# Redesigning a Minibinder Against an RCK N-Terminal Domain, Change by Change

The target is an RCK N-terminal domain-containing protein from a bioreactor metagenome.

Target sequence: MYIIIAGCSKVGAILVKKLSEEGHDVAVIDRDPEKFEQLGNGCNCMTITGVPIDEDVLKEAGIEKADALAAVTDDDNTNIMIAQIARQLYRVPKVLLETDDPERQRVLTIMGLQIICPTTLTVESFFSEMLNEEGK

Starting binder: QFSNLRRLKAFLDAFSAIIAVTTDDEKFKKAKKRFEKLVERVRGRDKDLSREEVEEILDEVEDIAKELSDVVDVEVFQTLANQILQ

Here is the predicted structure of the unmutated complex.
């Protein structure tokens, strides 16, 4: 697959490395090129320095041919903007965005956006492990 | 290239989502109502917009964004608006 990761955050960097290791074509965007140091040496991915809502930057990252995009910057409003540009303007088939607020996840999901919320996932994982019949 | 109407609709959808996750402060209610009327004007269009029409709508969105400056980064808005106008 051809995948765009908008934001070389901690989540973004780990995601880029995992997807690249699995043989996907990955482009990562961040306005701060120092963020790309998290990828280390030997990451087989394309890095693009620029503002992730900038259409020229998104085109450079290959948004017109992207199979998927994940918006994982540190700013929820920026992630919403990126996701809507990708979904509504460029018709990217799979668009995900990160928010760390379960209430924002709920609202945005009703509006038709696909949300990954670390807080929700963390709570679900604790709940599942605490109630496991093996006493874990 | 995408039409002016398509670009503006994508921008308004993004802004709608941001407004939807704002708090129910009285100030935000007024801005939300102004924005809903603006979306209604754009949705009612059958034909593409002239550059002048797009500029007028973006000026109005900018005014709304300034009322929401604690929630919406004005520099992000300006970047998107400039892309619509190019």
């Amino acid at each position: 697959m051809y995948i765009i990761i908008a934001g070389c955050s901690k989540v973004g960097a780990i995601l880029v490395k995992k997807l690249s290791e699995e043989g996907h074509d990955v482009a990562v965007i961040d306005r701060d090129p120092e963020k790309f140091e998290q990828l280390g040496n030997g990451c087989n991915c394309m890095t693009i320095t620029g503002v992730p809502i900038d259409e020229d930057v998104l085109k450079e990252a290959g948004i017109e041919k992207a199979d998927a995009l994940a918006a994982v910057t540190d700013d929820d409003n920026t992630n919403i903007m990126i996701a809507q540009i990708a979904r509504q303007l460029y018709r990217v088939p799979k668009v995900l965005l990160e928010t760390d607020d379960p209430e924002r996840q709920r609202v945005l999901t009703i509006m038709g956006l696909q949300i990954i919320c670390p807080t929700t996932l963390t709570v679900e994982s604790f709940f599942s492990e605490m109630l496991n019949e093996e006493g874990k | 290239q995408f039409s002016n109407l398509r670009r503006l609709k994508a921008f308004l959808d993004a802004f709608s989502a941001i407004i939807a996750v704002t708090t129910d402060d009285e100030k935000f209610k007024k801005a939300k109502k102004r924005f809903e009327k603006l979306v209604e004007r754009v949705r009612g269009r059958d034909k593409d917009l002239s550059r002048e029409e797009v500029e007028e709508i973006l000026d109005e969105v900018e005014d709304i964004a300034k009322e929401l400056s604690d929630v919406v980064d004005v520099e992000v808005f300006q970047t998107l608006a400039n892309q619509i106008l190019q």

All the structures here were modelled, and whether each change strengthens, weakens or preserves binding was also judged by computation, not by experiment.

## R6→Y, D13→V, I18→S and V76→S

The first step made four changes to the starting binder: R6→Y, D13→V and I18→S on helix 1, and V76→S on helix 4. The result was a predicted loss, so the starting binder remained the current lead. In that lead, R6's side chain hydrogen-bonded to the backbone of the target's L89, and D13's backbone bonded to the target's Q84. I18 lay against the target's N77, I80 and M81, and V76 against its I53 and M81. The model gave no reliable placement for the four new residues. Small, polar serines probably suit those greasy neighbors poorly, but the step cannot divide the blame.

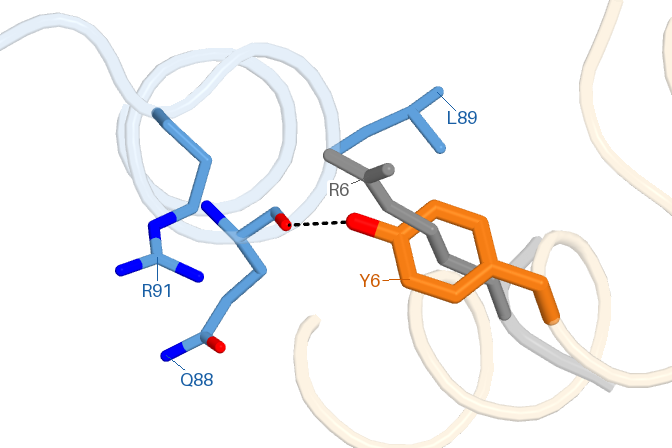
Close-up of R6→Y near the target's Q88, L89 and R91, with the old side chain in gray, the new one in orange and the target's residues in blue. The close-ups each come from a single predicted structure, whose polar contacts are dashed; the description keeps to bonds found in a majority of the models.

## I18→G

The next step made one change to the starting binder, I18→G on helix 1. It is expected to hurt, and the lead stayed as it was. I18 had been in contact with the target's N77, I80 and M81. Glycine has no side chain to offer them, which is the likely reason for the loss on this background, though the variant's own pose was too uncertain to read.

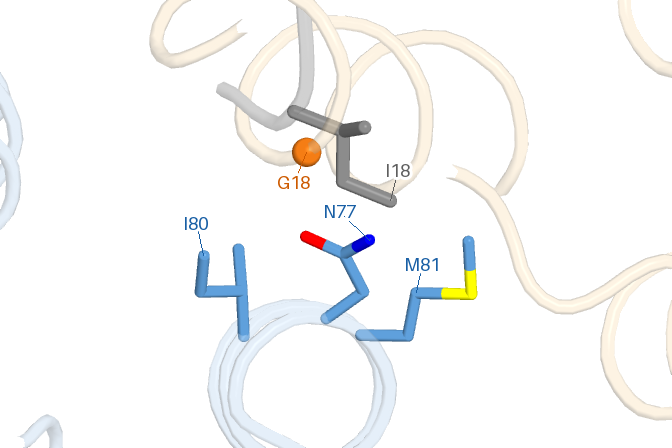
Close-up of I18→G, with the target's N77, I80 and M81.

## V72→D and L80→Y

Here two changes came together: V72→D in a loop and L80→Y on helix 4. This was a predicted gain, and both were carried forward. L80 had packed on the target's I53 and M81; Y80 packed on E55, M81 and I85 instead. Position 72 had no steady target contact before or after. Elsewhere, the binder's R7 gained contact with L89 and F11 with M81, while I18 lost M81 and V71 lost its backbone hydrogen bond to N77. Tyrosine's larger, partly polar ring may suit a patch that mixes greasy residues with an acid, though D72 came along with it.

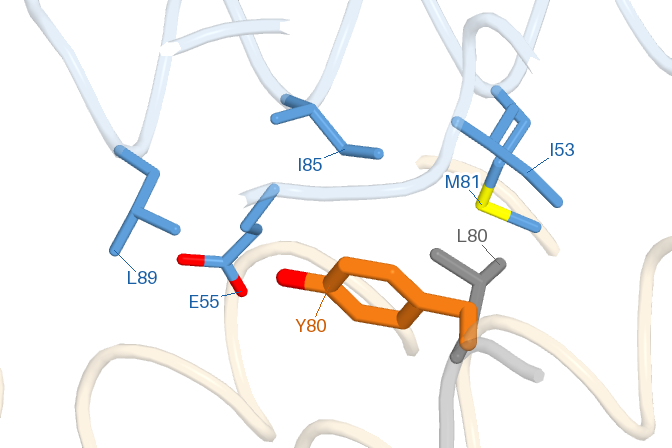
Close-up of L80→Y, with the target's I53, E55, M81, I85 and L89.

## F2→Y, A10→K, V76→M and Q83→E

Four changes went onto the current lead: F2→Y in the N-terminal loop, A10→K on helix 1, and V76→M and Q83→E on helix 4. The predicted loss was large, and none was kept. F2 had packed on the target's L89 and Y90, and V76 on its I53 and M81, while A10 made only light contact. Q83's side chain had hydrogen-bonded to the backbone of I53 and E55 and lain against D54 and E55. The new contacts could not be read with any confidence. A negative charge at 83, so near the target's acids, is one plausible cause among four.

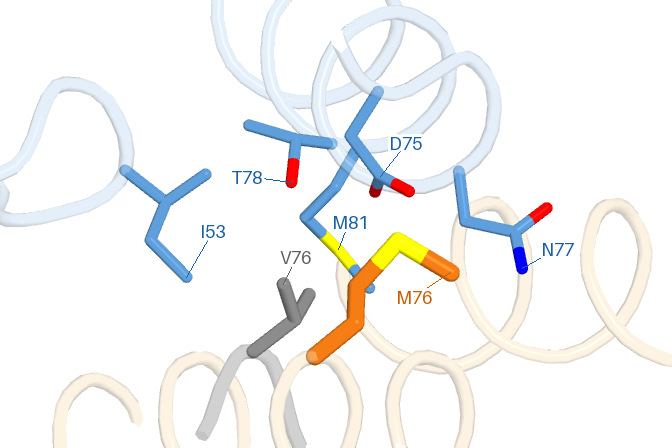
Close-up of V76→M, laid onto the earlier design's pose, with the target's I53, D75, N77, T78 and M81.

## F11→V and I18→L

This step paired two changes on helix 1, F11→V and I18→L. Together they are expected to hurt badly, and the lead was unchanged. F11 had packed on the target's M81, and I18 on its N77 and I80. Both replacements are still greasy, and the model did not place them dependably. The contacts do not explain so large a fall, nor which change caused it.

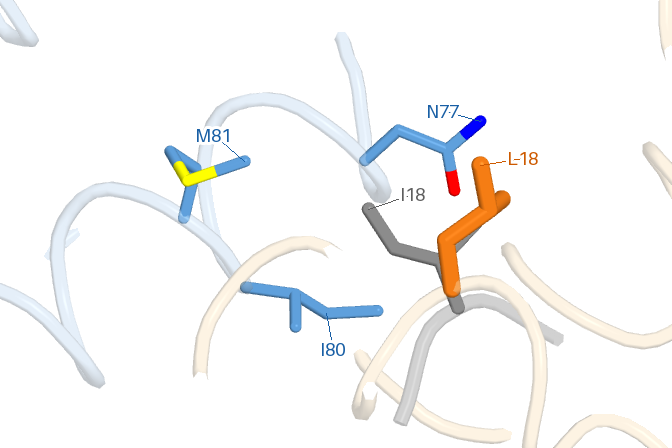
Close-up of I18→L, laid onto the earlier design's pose, with the target's N77, I80 and M81.

## A10→V and Q83→R

The changes were A10→V on helix 1 and Q83→R on helix 4. The prediction was essentially level, so neither was adopted. V10 packed on the target's I85, Q88 and L89, where alanine had made only light contact. R83 gave up glutamine's hydrogen bonds to the backbone of I53 and E55 for a salt bridge with D56, but it also sat close to K59, a like charge. The binder's R7 lost its contact with L89. Gains and costs may simply have cancelled.

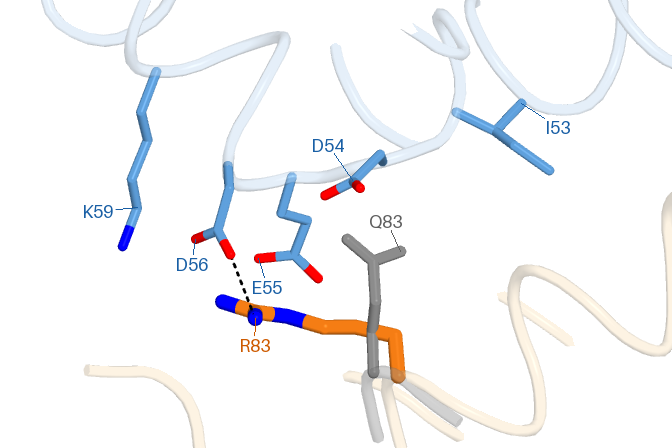
Close-up of Q83→R, with the target's I53, D54, E55, D56 and K59.

## R7→L and Q83→L

Two polar residues became leucine in this step: R7→L on helix 1 and Q83→L on helix 4. A large predicted loss followed, and the lead held. R7 had formed a salt bridge with the target's E55 and packed on L89, with K59 nearby as a like charge. Q83's side chain had bonded to the backbone of I53 and E55. Leucine can neither pair with a charge nor hydrogen-bond through its side chain, which probably matters here, although the modelled pose was too unsure to show what replaced those contacts.

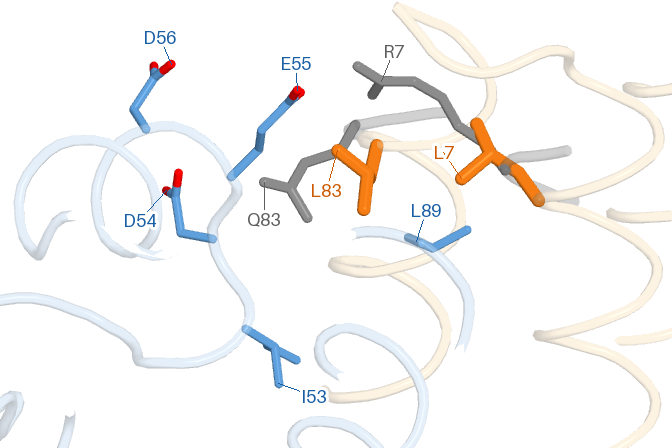
Close-up of Q83→L and R7→L, with the target's I53, D54, E55, D56 and L89.

## S16→W

A single change on helix 1 came next, S16→W. It made no real difference by prediction, and serine stayed. S16 had only grazed the target's M111, whereas W16 packed on it. The contacts do not show why a much larger aromatic side chain brought no predicted benefit.

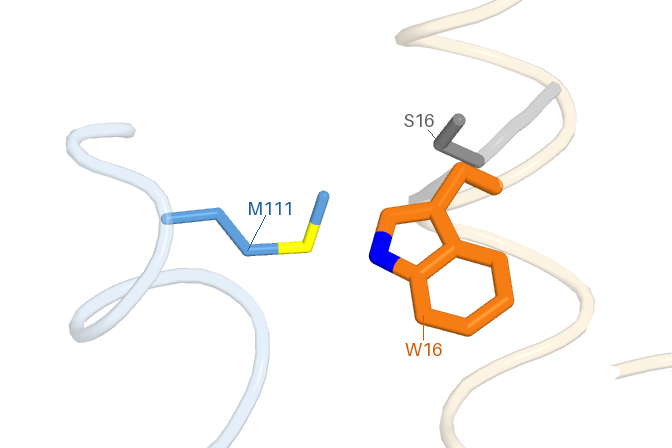
Close-up of S16→W, with the target's M111.

## V76→A

This step trimmed one helix 4 residue, V76→A. Predicted binding held about even, and the lead kept its valine. V76 had packed on the target's I53 and M81; A76 touched I53, T78 and M81 only lightly. The valine's extra bulk probably contributed little in this version of the binder.

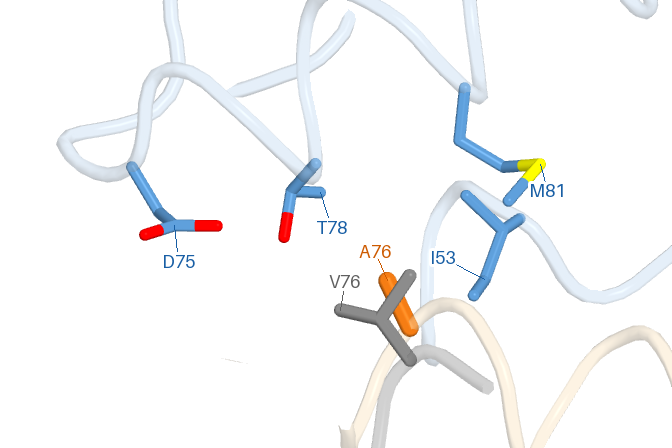
Close-up of V76→A, with the target's I53, D75, T78 and M81.

## R7→L

Now R7→L was made alone on helix 1. It is expected to hurt, and R7 stayed. With no other change present, this loss belongs to position 7. The arginine had paired with the target's E55 and packed on L89. Leucine could still offer greasy contact but not the charge, so the lost salt bridge is the likely cost. The variant's pose was not firm enough to confirm its contacts.

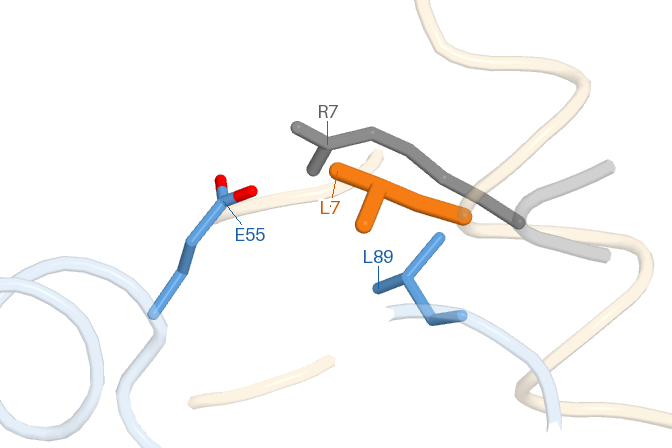
Close-up of R7→L, with the target's E55 and L89.

## A14→L and I18→T

Two helix 1 changes were combined here, A14→L and I18→T. The outcome was a large predicted loss, with nothing carried forward. A14 had packed on the target's M81 and Q84, and I18 on its N77 and I80. Leucine may be too bulky where alanine already made contact, but the model offered no trustworthy pose, and threonine's share is unknown.

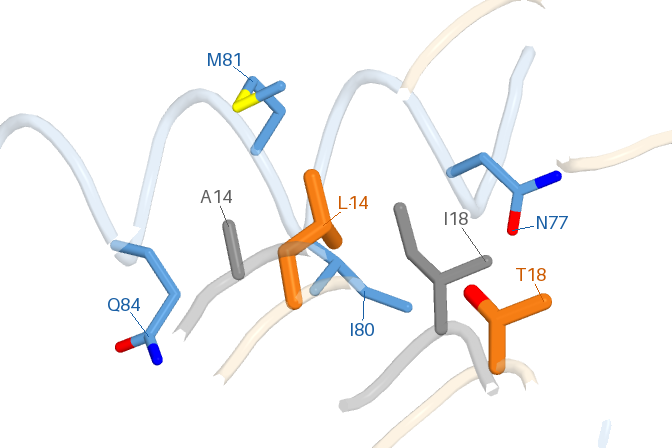
Close-up of A14→L and I18→T, with the target's N77, I80, M81 and Q84.

## I18→G, with D72 and Y80 in place

I18→G returned, this time on the current lead instead of the starting binder. It was a predicted gain, and G18 was carried forward. I18 had packed on the target's N77 and I80, while G18 only brushed N77 and R104. In exchange, R6's side chain gained a hydrogen bond to the backbone of Q88, and A10 packed on Q88 and L89. There were costs too: F11 lost M81, and V21 lost V107 and L108. Removing the bulk at 18 may have let its neighbors settle better, a benefit that evidently depended on the rest of the design.

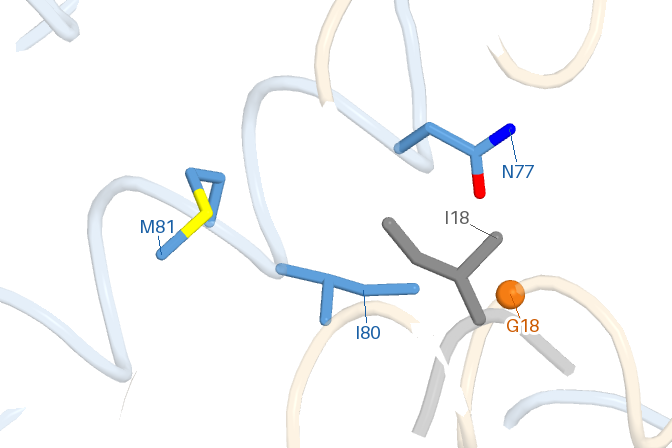
Close-up of I18→G, with the target's N77, I80 and M81.

## Y80→N

One helix 4 residue changed in this step, Y80→N. The predicted loss was large, and tyrosine stayed. Y80 had hydrogen-bonded to the target's E55 and packed on E55, M81 and I85. Asparagine is polar, but it is smaller and has no aromatic ring, so it probably could not cover the same surface. Its pose was unreliable, but as the only change it accounts for the whole drop.

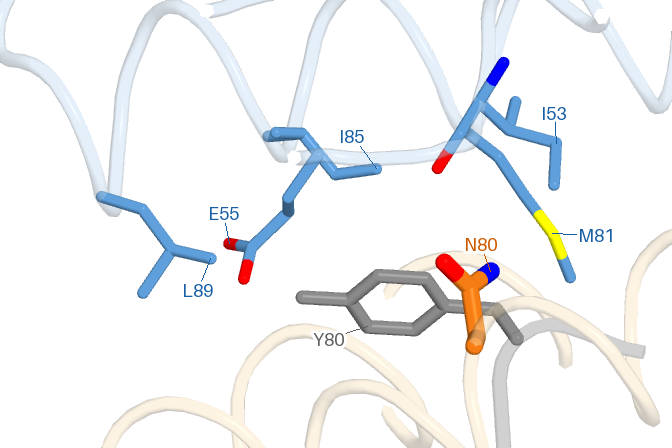
Close-up of Y80→N, with the target's I53, E55, M81, I85 and L89.

## A10→Q and A14→L

Two helix 1 alanines changed together, A10→Q and A14→L. They are expected to hurt severely, and both alanines remained. A10 had packed on the target's Q88 and L89, and A14 on its M81 and Q84. No dependable arrangement emerged for the larger side chains. Extra size may be the problem, but the step does not say at which position.

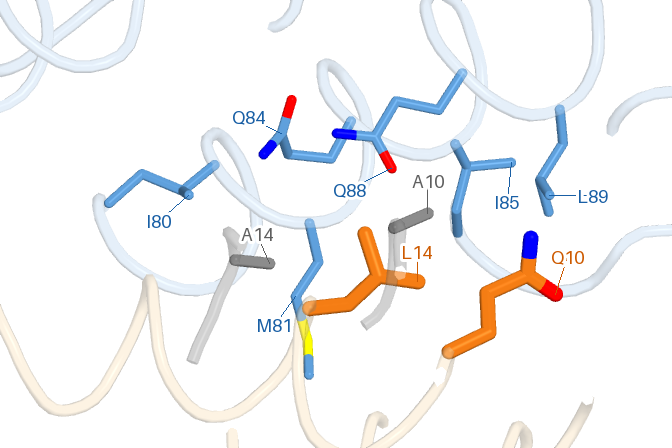
Close-up of A14→L and A10→Q, with the target's I80, M81, Q84, I85, Q88 and L89.

## R6→I and Y80→V

This step changed R6→I on helix 1 and Y80→V on helix 4. It brought another large predicted loss, and the lead stood. R6's side chain had hydrogen-bonded to the backbone of the target's Q88 and L89, despite the like charge of R91 nearby. Y80 had bonded to E55 and packed on E55, M81 and I85. Isoleucine and valine have no side-chain hydrogen bonds to give, a likely handicap at both places, though the new pose could not be trusted.

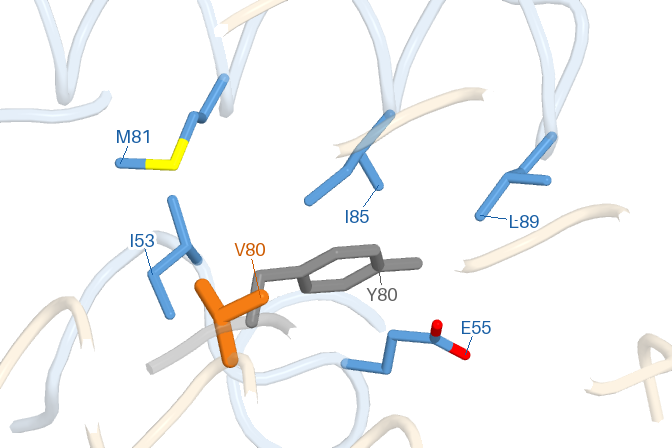
Close-up of Y80→V, with the target's I53, E55, M81, I85 and L89.

## T79→E and Q83→R

Two helix 4 changes followed, T79→E and Q83→R. This was a predicted gain, and both joined the lead. E79 kept threonine's contact with the target's I53. Q83's side chain had bonded to the backbone of I53; R83 instead packed on D54 and formed a salt bridge with it. That pairing of opposite charges probably helped, although T79→E may have contributed.

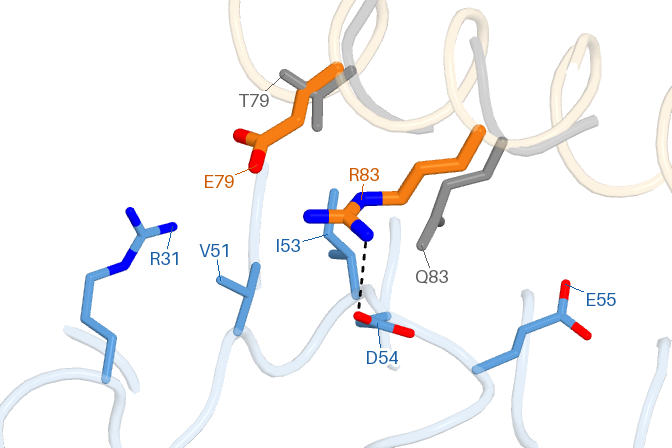
Close-up of Q83→R and T79→E, with the target's R31, V51, I53, D54 and E55.

## A17→L and R43→E

The changes were A17→L on helix 1 and R43→E on helix 2. The pair is expected to hurt greatly, so neither was kept. A17 had packed on the target's M111 alone, while L17 reached I80, Q84, L108 and M111. Position 43 had no steady target contact either way. On contacts alone this looks like an improvement, so they do not explain the loss.

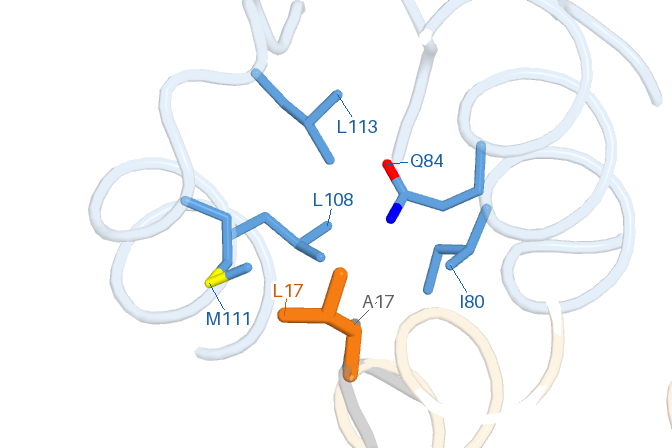
Close-up of A17→L, with the target's I80, Q84, L108, M111 and L113.

## A10→V, F11→L, T23→R and D73→N

Four changes arrived together: A10→V and F11→L on helix 1, and T23→R and D73→N in loops. The set gave a predicted gain, and all four were carried forward. V10 packed on the target's Q84, I85, Q88 and L89, where alanine had reached only the last two. L11 touched M81 as lightly as phenylalanine had. R23 came near R104, a like charge. N73 kept its backbone hydrogen bond to N77 and added one to D75, beside which D73 had been a like charge. Broader greasy contact at 10 and less repulsion at 73 are plausible reasons, but the credit is shared.

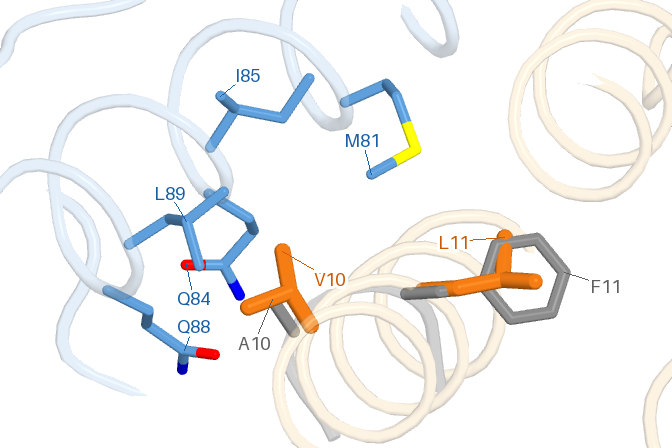
Close-up of A10→V and F11→L, with the target's M81, Q84, I85, Q88 and L89.

## A17→L and V74→F

This step joined A17→L on helix 1 to V74→F in a loop. It produced a large predicted loss, and the lead did not move. A17 had packed on the target's M111, and V74 had barely met N77. Both replacements are bulkier, which may be hard to accommodate, but the model settled on no clear pose and the two effects cannot be separated.

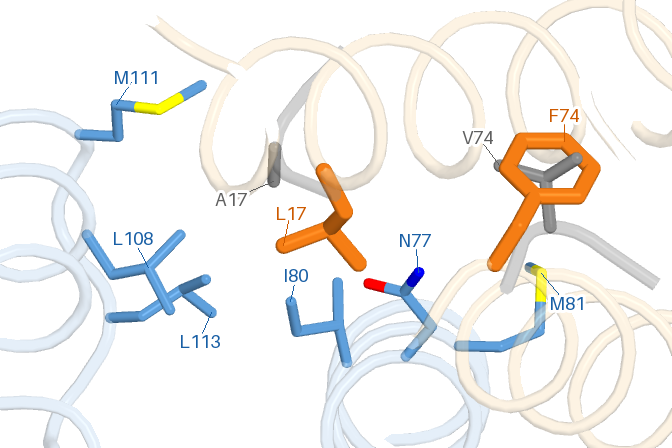
Close-up of A17→L and V74→F, laid onto the earlier design's pose, with the target's N77, I80, M81, L108, M111 and L113.

## The overall best design

The best design was the lead that gained V10, L11, R23 and N73, on top of D72, Y80, G18, E79 and R83. Its predicted improvement over the starting binder is large.

Final binder: QFSNLRRLKVLLDAFSAGIAVTRDDEKFKKAKKRFEKLVERVRGRDKDLSREEVEEILDEVEDIAKELSDVDNVEVFQEYANRILQ

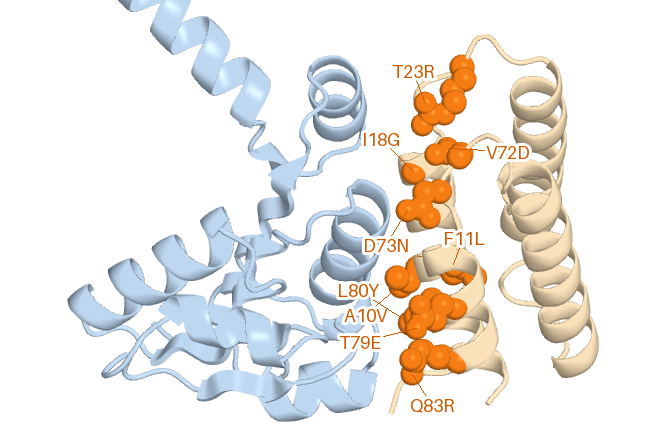
The whole final complex, with the target in pale blue, the binder in pale orange and the side chains that differ from the start as orange spheres.

## What this target wants from a binder

The predictions favor a binder that lays helix 1 and helix 4 against the target's M81, I85 and L89, with charged and polar groups placed to meet E55 and D54.

Position 80 has the clearest requirement: a tyrosine, which packs on I53, M81 and I85 and hydrogen-bonds to E55. Asparagine alone was predicted to be much worse. Position 7 wants arginine for its salt bridge with E55, since leucine alone was a predicted loss. Position 6 appears to want a side chain that can hydrogen-bond to the backbone near Q88 and L89, though its replacements were only tried in company. At 83, arginine can pair with D54, but it was level in one combination and favorable in another.

Along helix 1, valine at 10 is a reasonable choice for the surface around I85 and L89, again on shared evidence. Alanine is the safer residue at 14 and 17: leucine there always accompanied a large predicted loss, though never as the only change. Position 18 depends on context, as glycine was expected to hurt the starting binder yet help once D72 and Y80 were present. Position 76 tolerated alanine in place of valine.

The predictions advise against giving up the polar partners of E55, and against assuming that more contact means better binding. W16 added contact for no predicted gain, and L17 added it in a step that was expected to fare far worse.